Scientist: The target is a pentapeptide repeat-containing protein from Rhodobacterales: MGSDFFADDCSRCADLCCVAYAFDKGEAFGLDKPAGAPCPNLRSCGGCIIHDQRLERGFAGCISYSCAGAGQRVTQQMFAGASWRDDPALIAPMSAALRQTRRLHDWLQLLQEARKLPLSPDQSATATRLIGLLTPGDGLTAKWLERTVTDATKQSVMAFLASLRPLIQRAPKQ

The starting minibinder is: MKFKYKNYFLIIRASDLLKLIINYPSSDESDEDFDFFLKYLDFIDDEIDFDSDEVEEFYNLINEAERLFKRLRR

Predicted starting complex, target first:
């Protein structure tokens, strides 16, 4: 069994979540940071200066966060291991790809959970079709993400999930 | 500027909430819990303009999702 597709592997990621997302100073983050600005705690060579002190320094949000495997996938599959550290023009496209791939991975995780229910034949066929739609045949690319991670796809996923309502009340308790 | 707050979304993934609703349905509130799940998913999947009134709704939904998650977890 290989690595879980949705498991984070930050050793193969250009620290994308520490760039792409804004921080609001509070219980979860010890500073304010706009989206697209690299966190001041990032090392120039990679990683976080305060990594072992994140909880005591007020960065519990960085410990609890998971990108569901999007960070390393974007870094390795779309950008060939490149980093915005070497080319700041990559901040915007890498950040956009992270947000889109995270949405994609959220939908895939939802579909995986739904397939554990006793789906009707029509529901099972729909789940298979949606998973296929969310799986790039020729690799993960910016064009493929733009065509796929759309409001129309979201509505298709939402409509499928709404169809599960009759099954929820019949699911056995554990 | 626009993105989901990681602290709240990272703790309460929509797939984790769905998993709890499927495995631990409330005896009297399962339809309401499922309605909230769909609303939560629809809201958190959109980008949020944090210069707008949507920020207050975002925090309210995160707090409600946390309460639901804790209630369903055993």
């Amino acid at each position: 069994m290989g690595s879980d597709f949705f498991a984070d592997d930050c050793s193969r990621c250009a620290d994308l979540c520490c760039v792409a997302y804004a921080f609001d100073k509070g219980e979860a983050f010890g500073l304010d940071k706009p989206a697209g600005a690299p966190c001041p705690n990032l090392r120039s060579c990679g990683g976080c200066i305060i990594h072992d002190q994140r909880l005591e320094r007020g960065f519990a949000g960085c410990i609890s966060y998971s990108c569901a495997g999007a960070g390393q996938r974007v870094t390795q599959q779309m950008f060939a291991g490149a980093s915005w550290r070497d080319d700041p023009a990559l901040i915007a496209p890498m950040s956009a790809a992270l947000r889109q791939t995270r949405r994609l991975h959220d939908w895939l995780q939802l579909l995986q959970e739904a397939r554990k229910l006793p789906l009707s034949p029509d529901q099972s066929a729909t789940a298979t079709r949606l998973i296929g739609l969310l799986t790039p045949g020729d690799g993960l690319t910016a064009k493929w993400l733009e065509r796929t991670v759309t409001d129309a796809t979201k509505q298709s996923v939402m409509a499928f999930l709404a169809s599960l309502r009759p099954l929820i009340q019949r699911a056995p308790k554990q | 500027m626009k993105f989901k707050y990681k602290n709240y979304f990272l703790i309460i993934r929509a797939s984790d909430l769905l998993k709890l609703i499927i495995n631990y349905p409330s005896s009297d509130e399962s339809d309401e819990d499922f309605d909230f799940f769909l609303k939560y998913l629809d809201f958190i999947d959109d980008e949020i303009d944090f210069d707008s009134d949507e920020v207050e709704e975002f925090y309210n939904l995160i707090n409600e999702a946390e309460r639901l998650f804790k209630r369903l977890r055993r």

Where does it sit?

Colleague: Two binder helices lie against a hydrophobic patch that includes the target's Leu110, Met158, Leu161 and Ile168, bordered by its basic Arg103, Lys154 and Arg165. All structures and binding outcomes here are computed, with nothing measured. The start is our reference until a design outranks it.

Scientist: How would you categorise M1E with L10Q?

Colleague: Affinity-neutral, by prediction. Binder position 1 has no stable contact either way, and Leu10 only grazes the target's Ser64, so glutamine seems to sacrifice little.

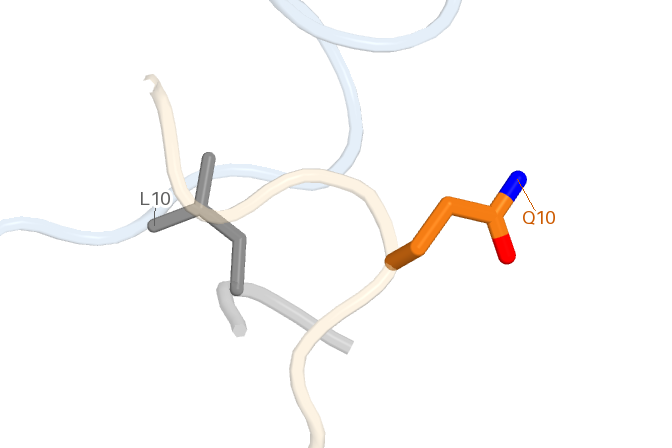
L10Q, with the old side chain gray and the new orange; target residues, blue in these close-ups, are too distant to appear. Each close-up shows one of several predicted models, with close polar atoms joined by dashes; some don't hold up in repeat predictions, and the text doesn't count them.

Scientist: Which label fits F3E with D31E?

Colleague: Neutral, in the model. Replacing the binder's Phe3 gives up most packing on the target's Tyr21 and Ala35. Glu31 drops Asp31's hydrogen bonds but, still acidic, keeps the salt bridge to target Arg165.

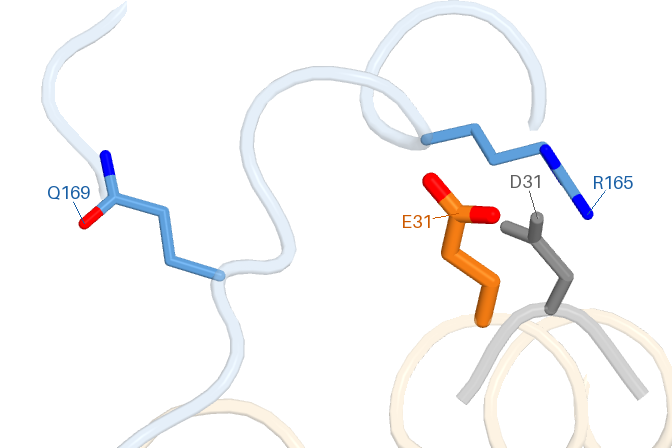
D31E beside target Arg165 and Gln169.

Scientist: Should L10Q, K19R and P25L go into affinity maturation?

Colleague: No; they are predicted to undermine binding severely, leaving no reliable pose. The binder's Lys19 rests on target Glu113, and Pro25 brushes target Ile168. L10Q is tolerated earlier, which casts suspicion on the other two without separating them.

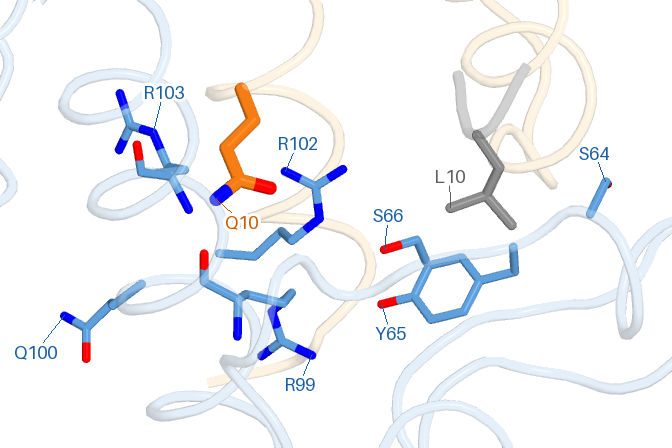
L10Q overlaid on the earlier pose, near target Ser64, Tyr65 and Arg102.

Scientist: Would R13L with F34Y bind less well than the reference?

Colleague: No, about as well, the prediction says. Leu13 removes a positive charge beside target Arg102 and packs against it and Asp106. Tyr34 keeps an aromatic ring in place and hydrogen-bonds to target Leu161's backbone. The binder's Asp31 loses its salt bridge, perhaps offsetting these gains.

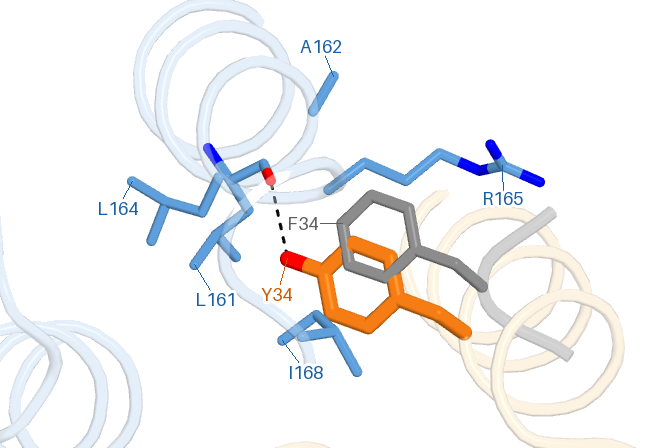
F34Y among target Leu161, Arg165 and Ile168.

Scientist: What happens with M1Q, L10I and F34Y?

Colleague: Predicted binding is roughly unchanged. Binder positions 1 and 10 stay marginal. Tyr34 again reaches target Leu161's backbone, but loses phenylalanine's packing on Ala162, possibly an even trade.

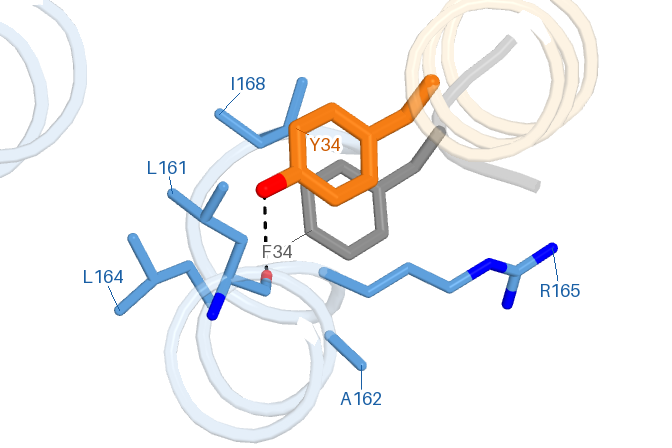
F34Y with target Leu161, Ala162 and Arg165.

Scientist: L18H, S30T and D42S: good idea or bad?

Colleague: Bad; predicted binding drops sharply, and the pose shifts. Histidine sits on target Leu117, whereas Leu18 covers Leu110 and Glu113. Thr30 loses the hydrogen bond to target Gln169, and uncharged Ser42 loses the salt bridge to Lys154. Any of these could contribute.

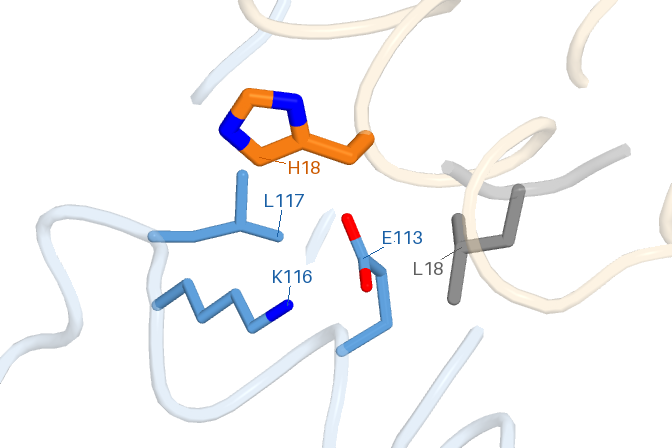
L18H near target Glu113, Lys116 and Leu117, with the old binder overlaid on the new pose.

Scientist: Which category suits F3V, K6I and N7I?

Colleague: Affinity-neutral, as modelled. Ile7 gains packing on the target's aromatic Tyr21, Phe29 and Tyr65, while Val3 surrenders phenylalanine's packing and Ile6 only skims Tyr21. Hydrophobic contact seems merely to move along the binder's loop.

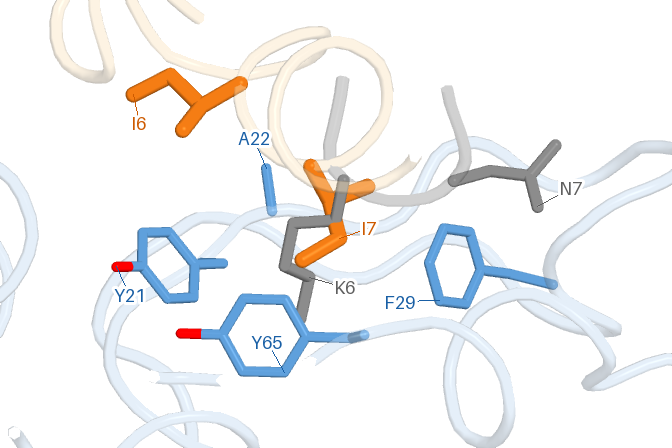
N7I and K6I near target Tyr21, Phe29 and Tyr65, with the old binder overlaid on the new pose.

Scientist: And your label for Y24H, P25A and D46N?

Colleague: Beneficial, by prediction, so this design becomes the reference. Asn46 swaps a salt bridge to target Lys154 for a hydrogen bond and removes a negative charge near target Asp151. His24 has no lasting contact, but Ala25 packs on target Ile168, and the binder's Ser26 gains a backbone hydrogen bond there. Less repulsion and a closer loop may both help.

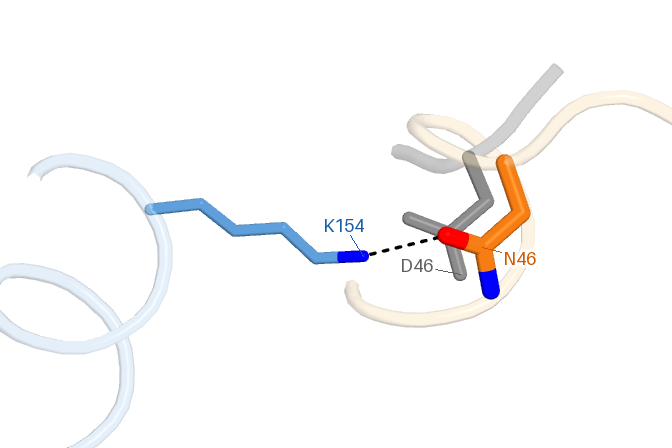
D46N beside target Lys154.

Scientist: Do L38S and L41Y belong in a maturation round?

Colleague: No; predicted binding suffers badly, with no dependable pose. The binder's Leu38 covers target Leu161 and Ala162, and Leu41 covers Leu110 and Met158. Serine may be too small and polar for this patch, or tyrosine too bulky.

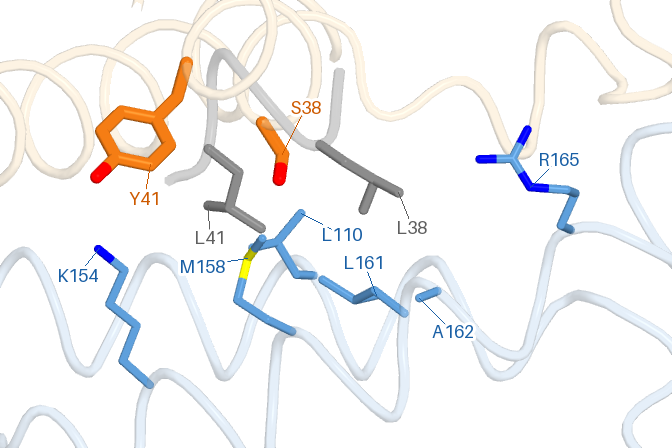
L41Y and L38S overlaid on the earlier pose, near target Leu110, Met158 and Leu161.

Scientist: Would I21F, L38V and D45T bind less well?

Colleague: Yes, far less well in the model. Phe21 retains packing on target Ile168, but the shorter Val38 loses Leu161 and Ala162. Thr45 trades the salt bridge to target Arg103 for a backbone hydrogen bond. Lost packing and charge pairing are both plausible causes.

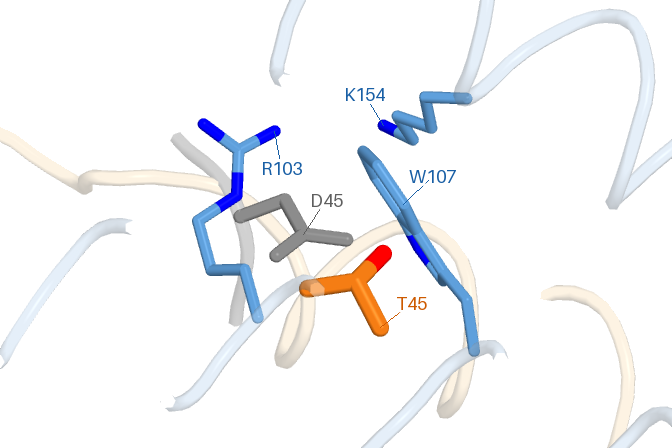
D45T near target Arg103, Trp107 and Lys154.

Scientist: What if we go with D35Q and L41D?

Colleague: Predicted binding gets much weaker, and no credible pose emerges. Gln35 lacks the charge that pairs with target Arg165. Asp41 would bring a charge against target Leu110 and Met158, probably a costly exchange for leucine.

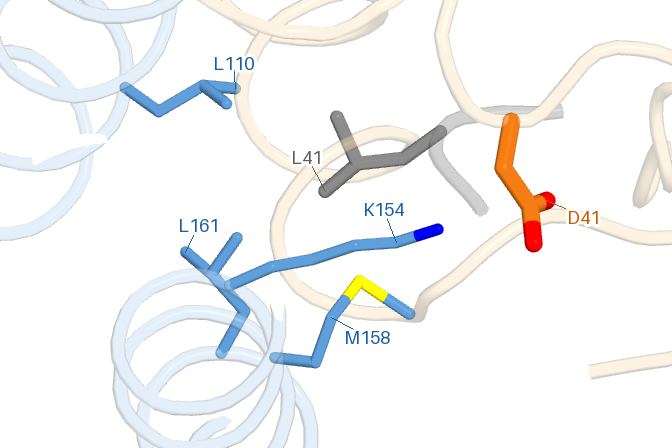
L41D overlaid on the earlier pose, near target Leu110 and Met158.

Scientist: Is S15K with S27D a good idea?

Colleague: Neither good nor bad; predicted binding holds steady. Lys15 still packs on target Gln109 and Leu110 but loses serine's hydrogen bond. Asp27 adds a salt bridge to Lys173, near the target's end, without a net gain.

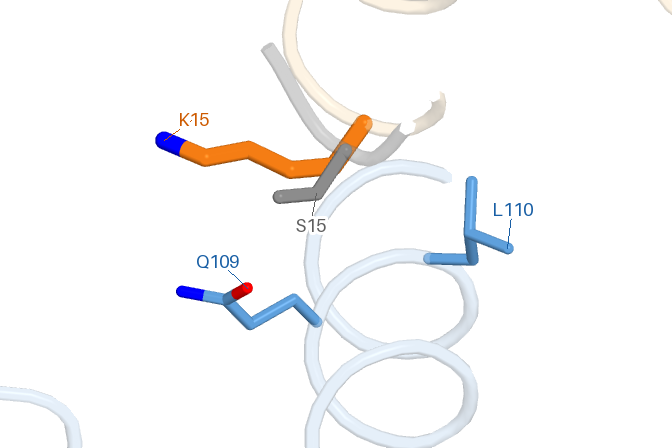
S15K against target Gln109 and Leu110.

Scientist: How do you categorise R13I with F34H?

Colleague: Strongly affinity-reducing, by prediction, with no trustworthy pose. The binder's Arg13 packs on target Ser66 and Arg102, and Phe34 on Ala162, Arg165 and Ile168. Since leucine is tolerated at 13, I suspect the smaller, more polar histidine, although branched isoleucine could also matter.

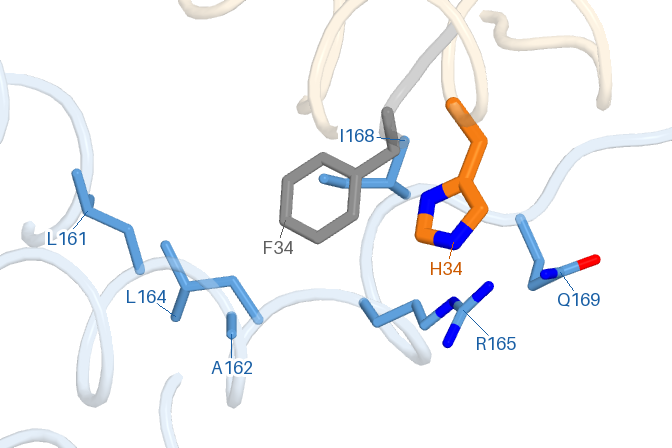
F34H near target Ala162, Arg165 and Ile168.

Scientist: Choose a label for K4E with S26G.

Colleague: Beneficial, in the model, and this becomes the reference. Glu4 only grazes target Ala35. Gly26 keeps the backbone bond to target Ile168 but loses serine's bond to Arg170. Elsewhere, binder Tyr8 gains packing on target Tyr65 and Arg102, and binder Phe9 on Gly61. That may help, though the substituted residues' own contacts don't explain the gain.

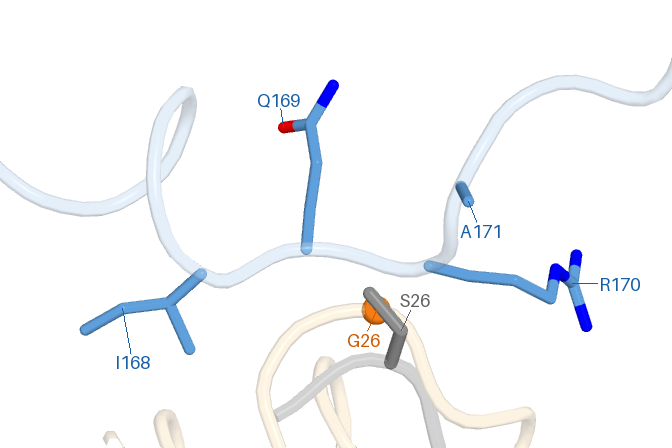
S26G beside target Ile168 and Arg170.

Scientist: Should N7E and F34Y go into maturation?

Colleague: Optional; predicted binding seems unaffected. Glu7 gives up only faint contacts. Tyr34 again bonds to target Leu161's backbone, while the binder's Phe9 loses its backbone bond to target Ser64.

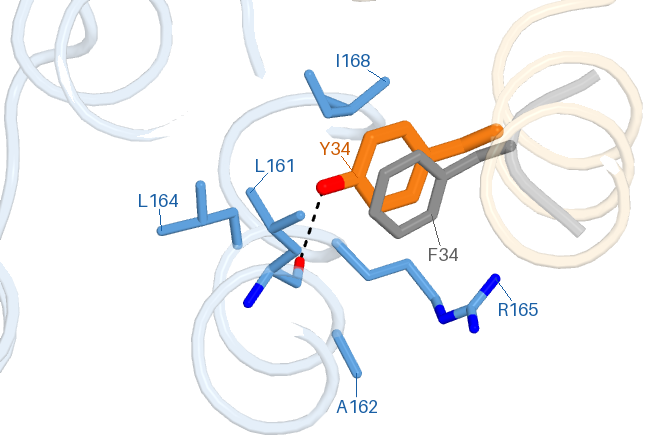
F34Y beside target Leu161, Arg165 and Ile168.

Scientist: Would K6I with D35S bind less well?

Colleague: No, it is expected to bind about as well. Ile6 makes no lasting contact. Ser35 replaces the salt bridge to target Arg165 with a hydrogen bond, so this charge looks dispensable. That points toward L41D in the earlier pairing with D35Q.

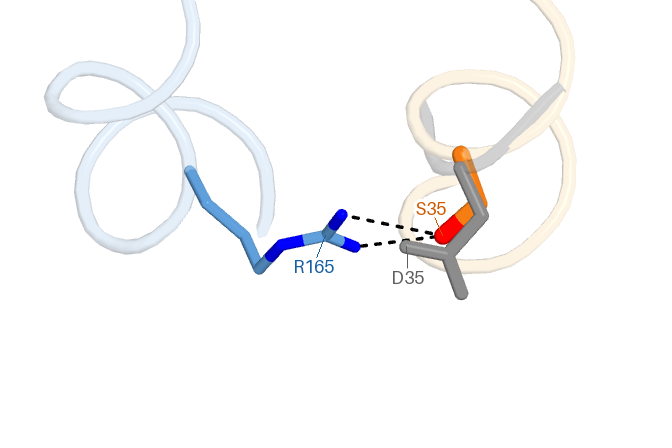
D35S beside target Arg165.

Scientist: What happens with N7E and D31S?

Colleague: Nothing much, by prediction. Glu7 is again out of contact, and Ser31 merely brushes target Gln169, where aspartate packs. The binder's Tyr8 and Phe9 lose their added packing, which weakens that explanation for the earlier gain.

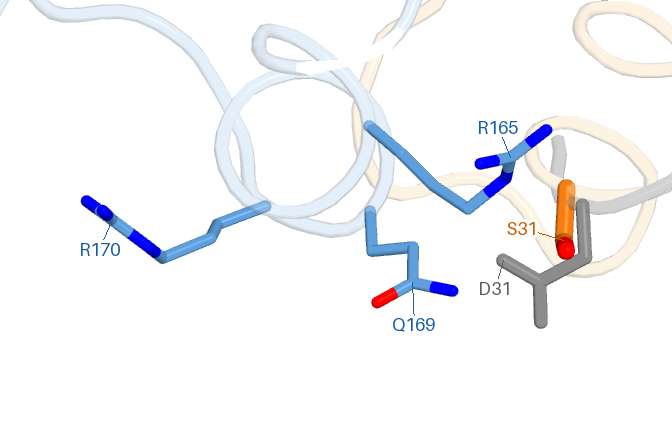
D31S near target Arg165, Gln169 and Arg170.

Scientist: L18S with D45M: good or bad?

Colleague: Bad; predicted binding falls steeply, without a convincing pose. Serine removes most of the side chain covering target Leu110 and Glu113. Methionine cannot reproduce Asp45's salt bridge to target Arg103 or its hydrogen bond to Trp107. Either loss might suffice.

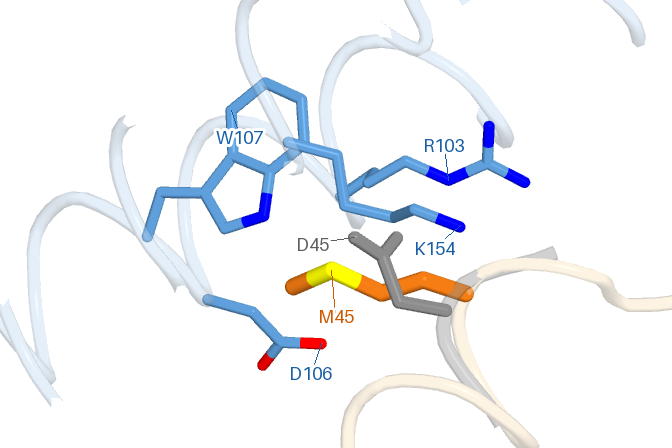
D45M near target Arg103, Trp107 and Lys154.

Scientist: So which design is best overall?

Colleague: The one carrying K4E, Y24H, P25A, S26G and D46N, which outranks the start and has a confidently predicted interface: MKFEYKNYFLIIRASDLLKLIINHAGSDESDEDFDFFLKYLDFIDNEIDFDSDEVEEFYNLINEAERLFKRLRR

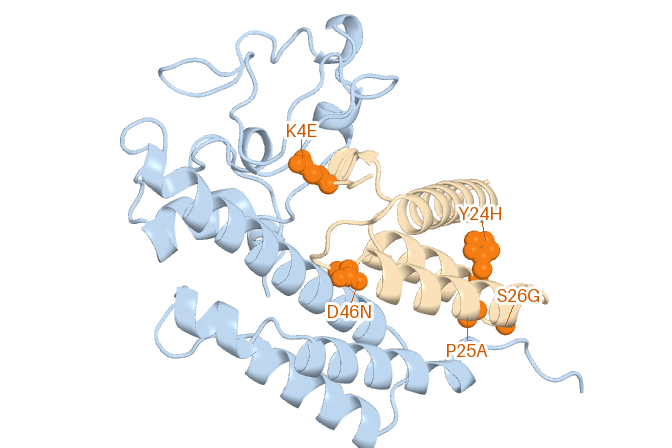
The final complex, with the target pale blue, the binder pale orange and the substituted side chains as orange spheres.

Scientist: What does this target want from a binder?

Colleague: The predictions favor a hydrophobic core: binder Leu18, Leu38 and Leu41, with phenylalanine or tyrosine at 34, covering the target's patch from Leu110 to Ile168. They favor keeping binder Asp42 and Asp45 against target Lys154 and Arg103. Small residues at binder positions 25 and 26 and neutral Asn46 accompany the gains, while positions 1, 3, 6, 7, 10, 15 and 31 tolerate the changes tried. They argue against shrinking the core side chains or making those leucines polar or charged, though every large loss involves several substitutions, so individual blame remains an inference.